Designing a minibinder for a Rickettsia SCO1/SenC family protein

The target is a SCO1/SenC family protein from Rickettsia, possibly a single domain of it.

Target sequence: MIKIILKPIKFALKDQKGKVFNDKDLKEHLSLIYFGVTYSLDDENALKKIEDIIKILQKENIVVQTVFITLDPINDTSEVLKKYLENIDNNFIGLTGTIDDITQVANEFKVFYEPKTFDTETGKYELKHSNFVYLISSDGKFLKHYCLGLPKNDR

The binder is an 85-residue minibinder with four helices.

Starting design: MKTEEEKALDKKEKYLKKAIKKRKKRIKENGENSSADKLVLALAKFQLKSARKYRKTGDPKDRFAVYGIPVEIIDAIVEEADKQQ

Modelled complex:
């Protein structure tokens, strides 16, 4: 028997327009969810790859809801997310909330992340975290996760 | 004796061959109403050809042709969309 034991996903957050977004808003949509921070180039590149996937699927009349959840809600407020996503794809839903709310939703998805650090060589903050995109079914359950990066090059 | 990149290519080619077989079967069963199946098939065929070329050339452009579009995600979404109809 090969059955995935499905864990109910429960959360309540705010989108970039200040509107409530919770787990019930994942229903009746296929969704891709990505966790990251607005100040990471790797995360920005991941969102652009998701945009490319969505554009390909739209040509086939397949609609997928795209959700970005910040791991740093202190820096990534609703207003910060709104500006950030306008530079990538206006169709992304950007979610923020309290630190406790973000911690809870990250735990639901088993996202690992570390406290942010300042990189003195680049002059930028970094937050190391799991680099997965999560596919969610139209009944709101987790299906699979994927790594968007290229595999290692053995040079 | 295989490098990590050779292992990744073997895994990718195995996936692509299975995806091609699956989508050819679905196209035969569903006929001309299978444009999403044809999309996945075309992407998988392109990436398989690119993987074989990359093994010969080692060219970064060929490497990007293999991995740049995550066909595995597109394949999964098309399959889920079919279930949601």
């Amino acid at each position: 028997m090969i059955k995935i034991i499905l864990k109910p996903i429960k959360f309540a957050l705010k989108d970039q327009k200040g509107k409530v977004f919770n787990d019930k808003d994942l229903k009746e949509h296929l969704s891709l969810i990505y966790f990251g921070v607005t100040y990471s180039l790797d995360d920005e590149n991941a969102l652009k790859k998701i945009e490319d996937i969505i554009k390909i699927l739209q040509k086939e009349n397949i609609v997928v809801q795209t959700v970005f959840i910040t791991l740093d809600p202190i820096n990534d407020t609703s207003e910060v997310l709104k500006k950030y996503l306008e530079n990538i794809d206006n169709n992304f839903i950007g979610l923020t909330g309290t630190i406790d709310d973000i911690t809870q939703v990250a735990n639901e998805f088993k996202v690992f992340y570390e406290p942010k650090t300042f990189d003195t060589e680049t002059g930028k903050y970094e937050l190391k975290h799991s680099n997965f995109v999560y596919l969610i079914s139209s009944d709101g359950k987790f299906l699979k996760h994927y790594c968007l990066g290229l595999p290692k090059n053995d040079r | 004796m295989k490098t990590e990149e050779e292992k990744a290519l073997d895994k990718k080619e195995k996936y692509l061959k299975k995806a091609i077989k699956k989508r050819k079967k679905r196209i035969k069963e569903n006929g001309e109403n299978s444009s999403a199946d044809k999309l996945v098939l075309a992407l998988a065929k392109f990436q398989l050809k690119s993987a074989r070329k990359y093994r010969k050339t080692g060219d970064p452009k060929d490497r990007f042709a293999v991995y740049g579009i995550p066909v595995e995600i597109i394949d999964a979404i098309v399959e889920e969309a079919d279930k949601q109809q």

The site on the target includes a helical face bearing Ile53, Ile56, Leu57 and Glu60, strand residues such as Leu32, Leu135 and Tyr146, and a terminal loop running from Leu148 to Arg155. All structures and outcomes here come from computer prediction, with nothing measured in the laboratory. Each step makes a substitution in the binder and compares it with the running best, which is initially the starting design.

Problem: Does predicted binding survive S35D intact?

Solution: No, it weakens greatly. Ser35, in binder helix 2, hydrogen-bonds to target Glu60. Aspartate keeps a backbone hydrogen bond there but brings its negative charge close to the glutamate's, and repulsion is the likely cost. The binder shifts, making new contacts with target Lys49 and Gly149 while losing hydrogen bonds to Pro151 and Asp154. Ser35 stays.

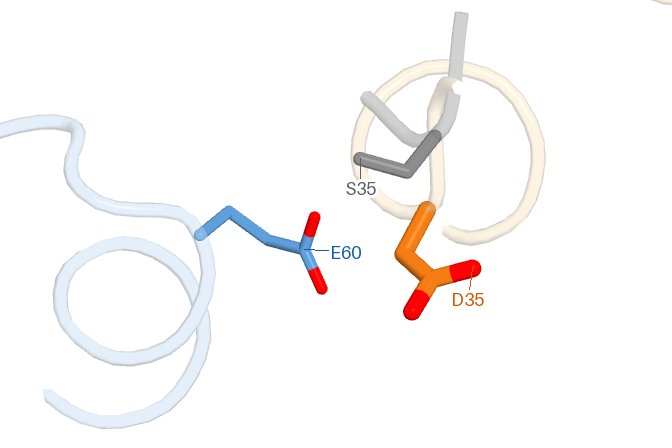
S35D beside target Glu60, with the old side chain in gray, the new one in orange and target residues in blue. Only one of the repeated predictions is pictured each time, with dashes for its possible hydrogen bonds; a bond that most other predictions lack is treated as absent in the text.

Problem: True or false: Q84S strengthens predicted binding to the target.

Solution: False; it is essentially unchanged. Gln84, near the end of binder helix 4, hydrogen-bonds to target Ser138, whereas the shorter serine finds no lasting partner. This peripheral bond seems to add little. The starting design remains the running best.

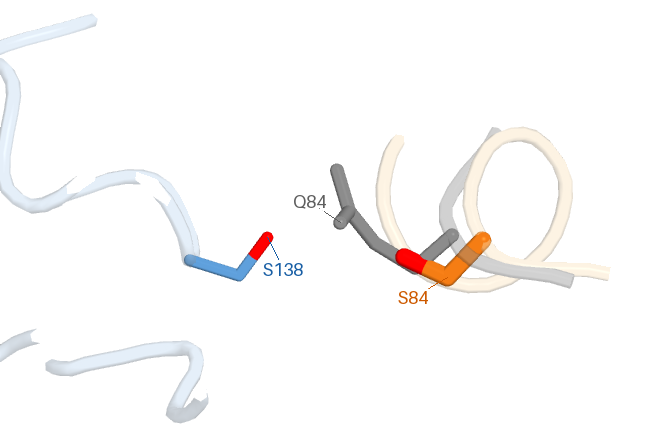
Q84S with target Ser138.

Problem: Suppose E79D were present. Would the binder be predicted to bind more poorly?

Solution: No, it is predicted to bind better. Position 79 lies in binder helix 4, and neither glutamate nor aspartate makes a sustained contact with the target. The side chain shortens and keeps its charge, but the contacts do not explain the gain. E79D is carried forward.

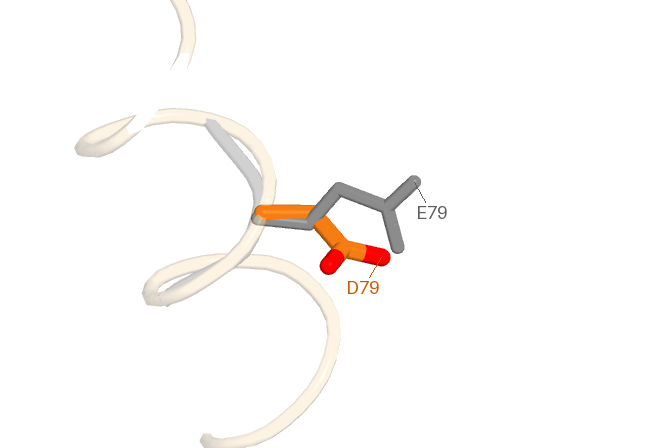
E79D, with no target residue near enough to draw.

Problem: Does the Y67I variant retain less predicted affinity than the running best?

Solution: Yes, it retains less. Tyr67, in binder helix 3, rests against target Leu150 and Pro151. Isoleucine touches Gly149 and Leu150 but leaves the proline, and binder Ile74 loses contact with target Ile56. Aromatic rings stack well against proline, which a branched aliphatic side chain probably cannot match here. Tyr67 stays.

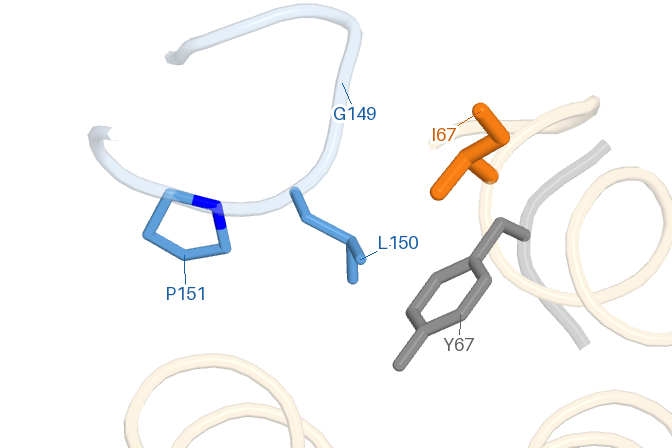
Y67I with target Gly149, Leu150 and Pro151.

Problem: Does modelled binding come through R63E intact?

Solution: Yes, intact. Arg63, in binder helix 3, lies against target Leu150 and Asn153 and hydrogen-bonds to the backbone of Pro151. Glutamate reverses the charge and merely grazes Pro151, so the arginine's contacts appear dispensable. With no gain, the substitution is not kept.

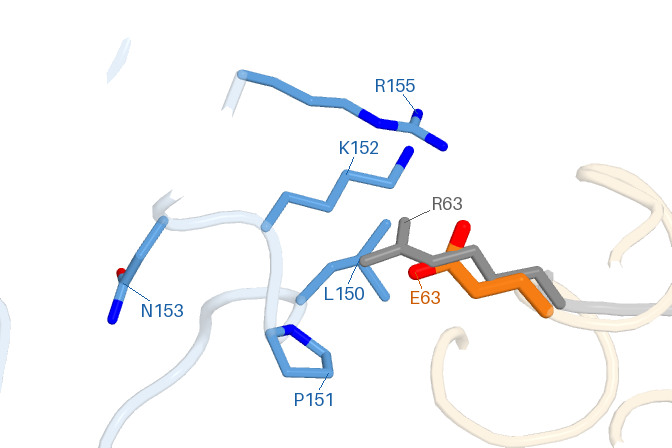
R63E with target Leu150, Pro151, Lys152, Asn153 and Arg155.

Problem: True or false: I74M is expected to strengthen binding.

Solution: False; predicted binding gets weaker. In the running best, Ile74 of binder helix 4 meets target Ile56. Methionine reaches Ile53 as well, while binder Pro70 picks up target Leu148 and binder Ile77 picks up target Leu30. The added contacts do not explain the loss, though a flexible methionine may cost more to hold in place than a compact isoleucine. Ile74 stays.

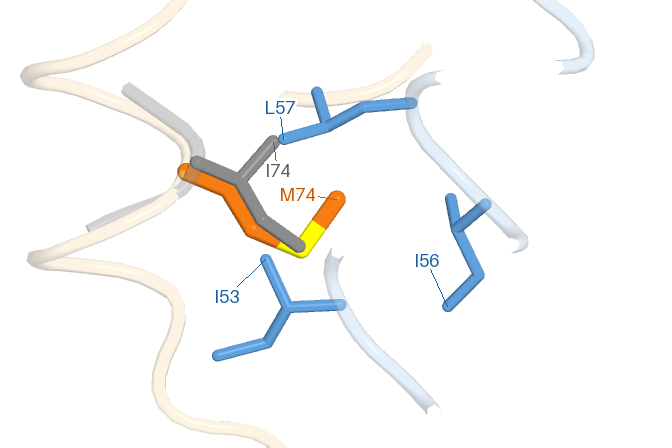
I74M with target Ile53, Ile56 and Leu57.

Problem: Suppose R63Y were present. Would this make a poorer binder in the model?

Solution: No, one about as good as before. Tyrosine preserves the arginine's hydrogen bond to the target's Pro151 backbone but gives up Leu150 and Asn153, and neighboring binder Phe64 now touches Leu150. As with glutamate, removing the positive charge has little apparent cost. The running best keeps Arg63.

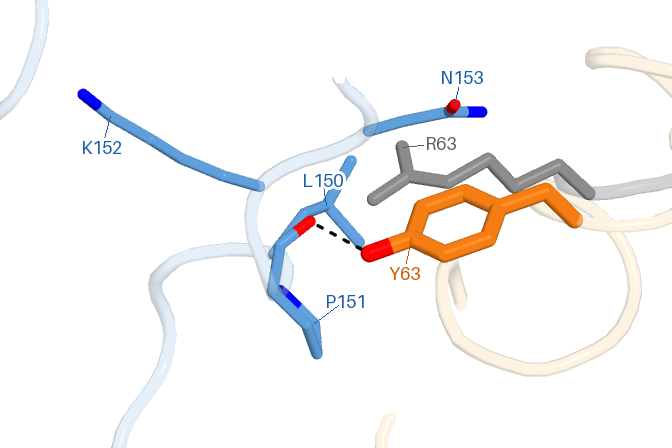
R63Y with target Leu150, Pro151, Lys152 and Asn153.

Problem: Does the A81V variant hold less computed affinity than the running best?

Solution: No, it holds more. Both alanine and valine at this position in binder helix 4 sit against target Ile62. Valine's larger nonpolar side chain plausibly fills that space more snugly, and the gain comes even though binder Ile77 loses touch with target Leu32. A81V joins E79D in the running best.

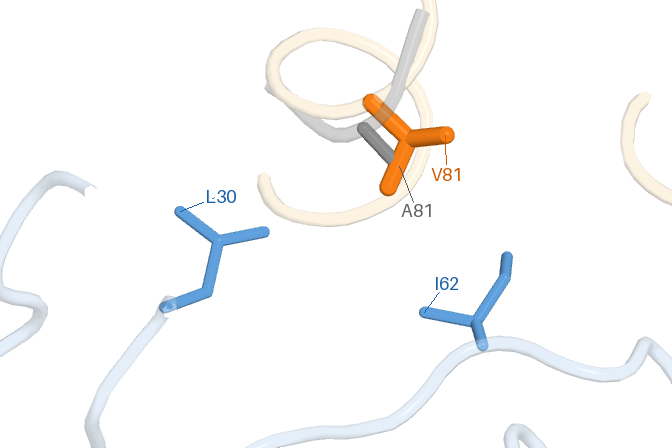
A81V with target Leu30 and Ile62.

Problem: Does predicted binding survive I77V intact?

Solution: Yes, it holds steady. Ile77, in binder helix 4, nestles among target Leu57, Val64 and Leu135. Valine, a methylene smaller, keeps Leu57 and Val64 but no longer reaches Leu135. This hydrophobic patch seems to tolerate a little less bulk, but nothing is gained and Ile77 stays.

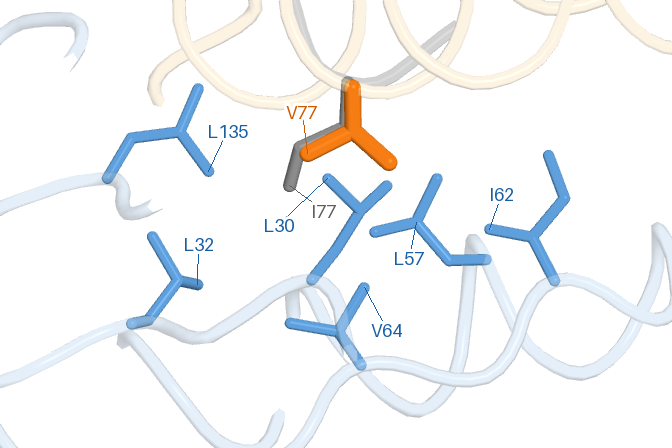
I77V with target Leu30, Leu32, Leu57, Ile62, Val64 and Leu135.

Problem: True or false: R63D strengthens modelled binding.

Solution: False; it gets weaker. Aspartate trades the arginine's contacts with target Leu150, Pro151 and Asn153 for a salt bridge to Arg155. Elsewhere, binder Glu5 and Tyr54 engage target Lys152, binder Tyr67 meets Arg155, and binder Ala8 leaves Pro151. Since glutamate is tolerated here, negative charge alone is an unlikely cause; the shorter aspartate may instead favor a poorer arrangement against the target's terminal loop. Arg63 stays.

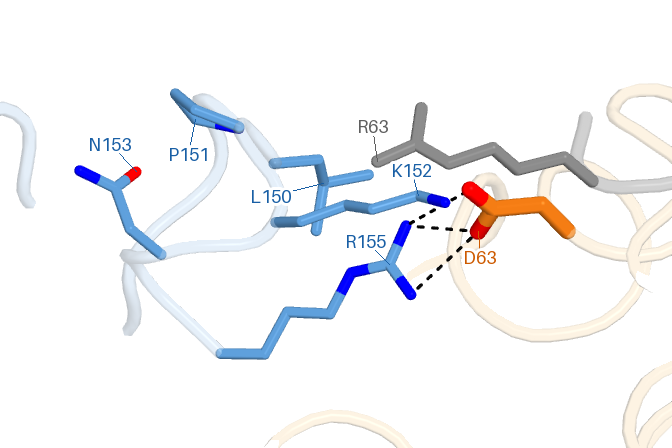
R63D with target Leu150, Pro151, Lys152, Asn153 and Arg155.

Problem: Suppose S50A were present. Would the binder be expected to bind more poorly?

Solution: No, predicted binding is about as good as before. Neither serine nor alanine at this position in binder helix 2 holds a contact with the target. Binder Glu5 comes near the like-charged target Asp154, without evident penalty. The substitution is not kept.

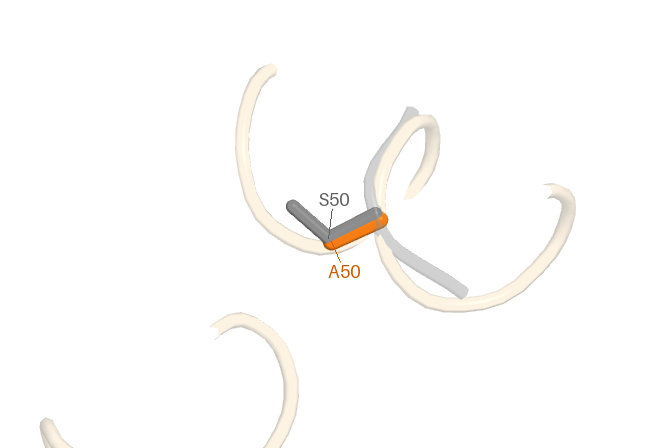
S50A, with no target residue within drawing range.

Problem: Does the E72Q variant retain less predicted affinity than the running best?

Solution: Yes, it retains less. Glu72, in binder helix 4, lies against target Tyr146, and glutamine does the same, so the contacts leave the loss unexplained. The two side chains are similar in size, which suggests that the negative charge matters in some way. Glu72 stays.

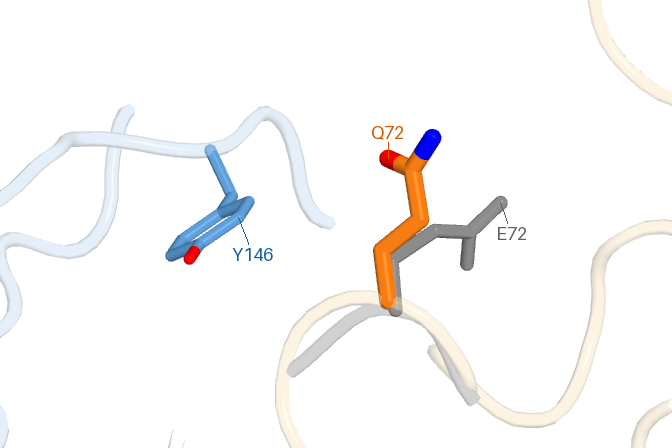
E72Q with target Tyr146.

Problem: Is computed binding still intact after K56R?

Solution: Yes, intact. This swap in binder helix 2 preserves a positive charge, and neither lysine nor arginine engages the target consistently, which fits the neutral result. The running best is unchanged.

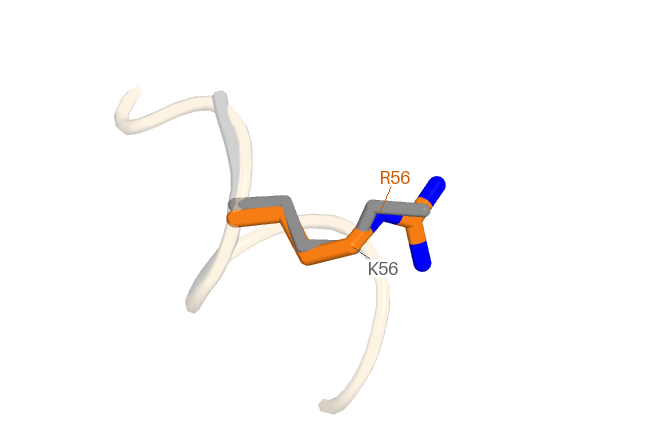
K56R, with no target residue close enough to show.

Problem: True or false: L39T strengthens predicted binding to the target.

Solution: True, it improves. Leu39, in binder helix 2, leans on target Ile56 and Glu60. Threonine gives up Ile56 and hydrogen-bonds to Glu60, and a hydroxyl is probably a better neighbor for that carboxylate than a nonpolar side chain. Binder Ala36 also settles against Glu60, and binder Ile77 regains target Leu32. L39T is carried forward with E79D and A81V.

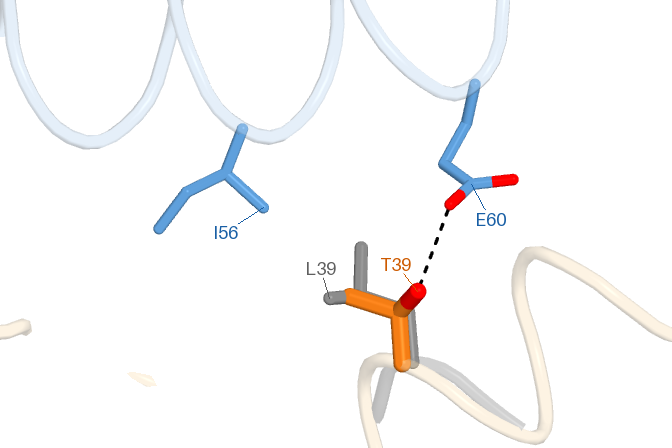
L39T with target Ile56 and Glu60.

Problem: Suppose G68K were present. Would the model make this a poorer binder?

Solution: No, it is about as good as before. Gly68, in binder helix 3, only brushes target Lys49. Lysine brushes Lys49 and Asp52, forming no steady salt bridge with the aspartate. There seems to be room for a long side chain but little reward, and Gly68 stays.

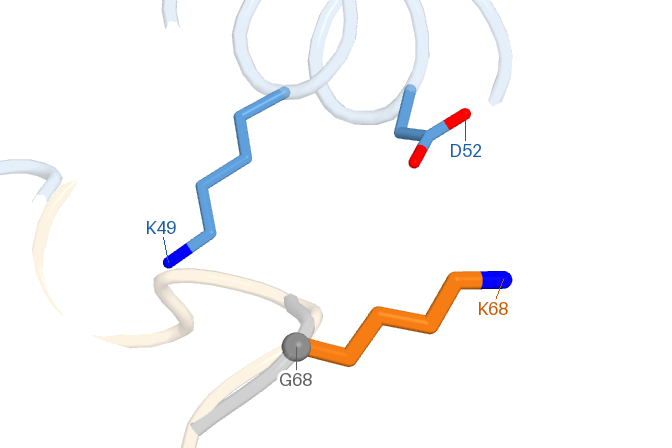
G68K with target Lys49 and Asp52.

Problem: With A81V and L39T now in place, does the Y67I variant retain less predicted affinity than the running best?

Solution: Yes, it again retains less. Isoleucine once more exchanges target Pro151 for Gly149 while keeping Leu150. Binder Glu4 and Glu5 lose their backbone hydrogen bonds to target Asp154, and binder Arg63 leaves Leu150. New contacts, from binder Leu9 to target Leu150 and binder Ile73 to target Val133, apparently do not compensate. Losing Pro151 is common to both attempts, supporting a role for the tyrosine ring, which stays.

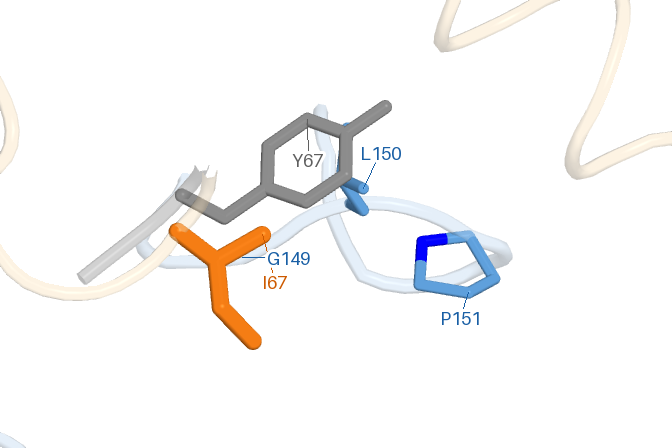
Y67I with target Gly149, Leu150 and Pro151.

Problem: Does modelled binding survive G68A intact?

Solution: Yes, intact. Alanine, like the glycine it replaces in binder helix 3, makes only glancing contact with target Lys49. Together with the lysine result, this suggests a permissive position at the edge of the interface. The substitution is not kept.

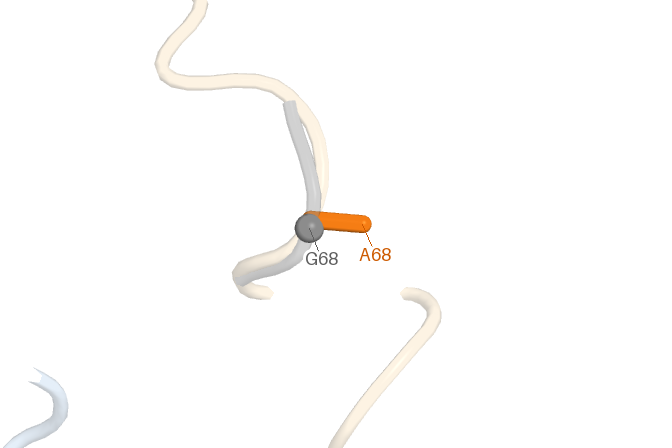
G68A, with no target residue near enough to draw.

Problem: True or false: E5Q is predicted to strengthen binding.

Solution: False; predicted binding is essentially unchanged. Glu5, in binder helix 1, touches target Asn153 and Arg155 and makes a backbone hydrogen bond with Asp154. Glutamine hydrogen-bonds to Asn153 instead, and binder Glu4 also loses its backbone bond to Asp154. The target's terminal loop seems to accept either arrangement. Glu5 stays.

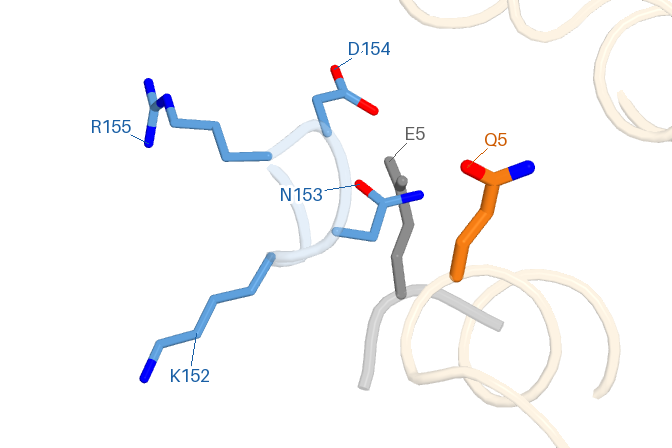
E5Q with target Lys152, Asn153, Asp154 and Arg155.

Problem: Suppose R55Y were present. Would predicted binding become poorer?

Solution: No, it stays about as good as before. Arg55, in binder helix 2, makes a backbone hydrogen bond with target Arg155, and tyrosine keeps it, as expected of a bond that needs no particular binder side chain. Binder Glu6 gains a salt bridge to Arg155 and binder Glu5 leaves target Asn153, with no net benefit. Arg55 stays.

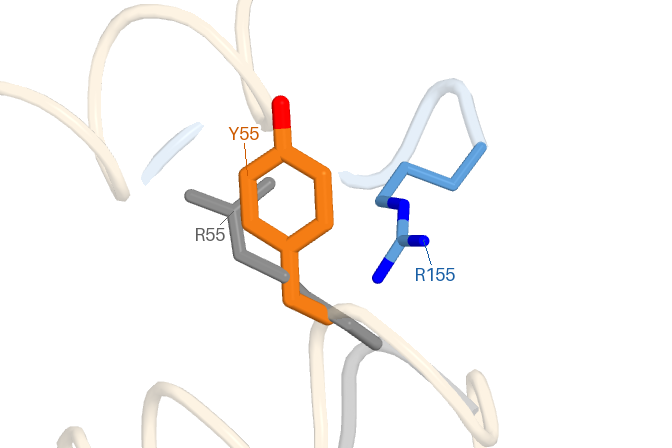
R55Y with target Arg155.

The best design overall carries L39T/E79D/A81V. It is predicted to bind far better than the starting design, and its interface is modelled with confidence.

Final design: MKTEEEKALDKKEKYLKKAIKKRKKRIKENGENSSADKTVLALAKFQLKSARKYRKTGDPKDRFAVYGIPVEIIDAIVDEVDKQQ

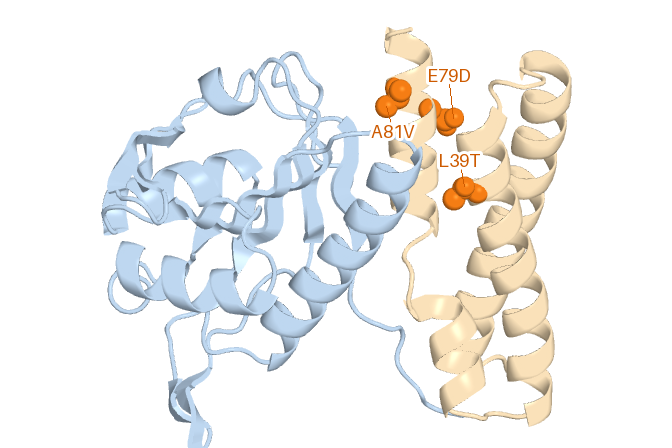
The whole final complex, with the target in pale blue, the binder in pale orange and the side chains that differ from the start as orange spheres.

The predictions favor a binder that covers this target's hydrophobic patch with compact, branched side chains from helix 4. Binder Ile73 meets target Leu32, Ile53 and Tyr146, while binder Ile74 meets target Ile53 and Ile56 and does better than methionine. Position 77 takes isoleucine or valine against target Leu57 and Val64, and position 81 prefers valine to alanine against target Ile62. On the same helix, Glu72 is favored over glutamine and Asp79 over glutamate, for reasons the contacts do not reveal.

Around target Glu60, the predictions favor small hydroxyl side chains, as in binder Ser35 and Thr39. An acidic residue at position 35 is the clearest thing to avoid. At the target's terminal loop they favor tyrosine over isoleucine at binder position 67, lying against Leu150 and Pro151. Binder position 63 accepts arginine, glutamate or tyrosine, but aspartate is disfavored despite its salt bridge. Binder positions 5, 50, 55, 56, 68 and 84 tolerate the substitutions tried, with no predicted gain.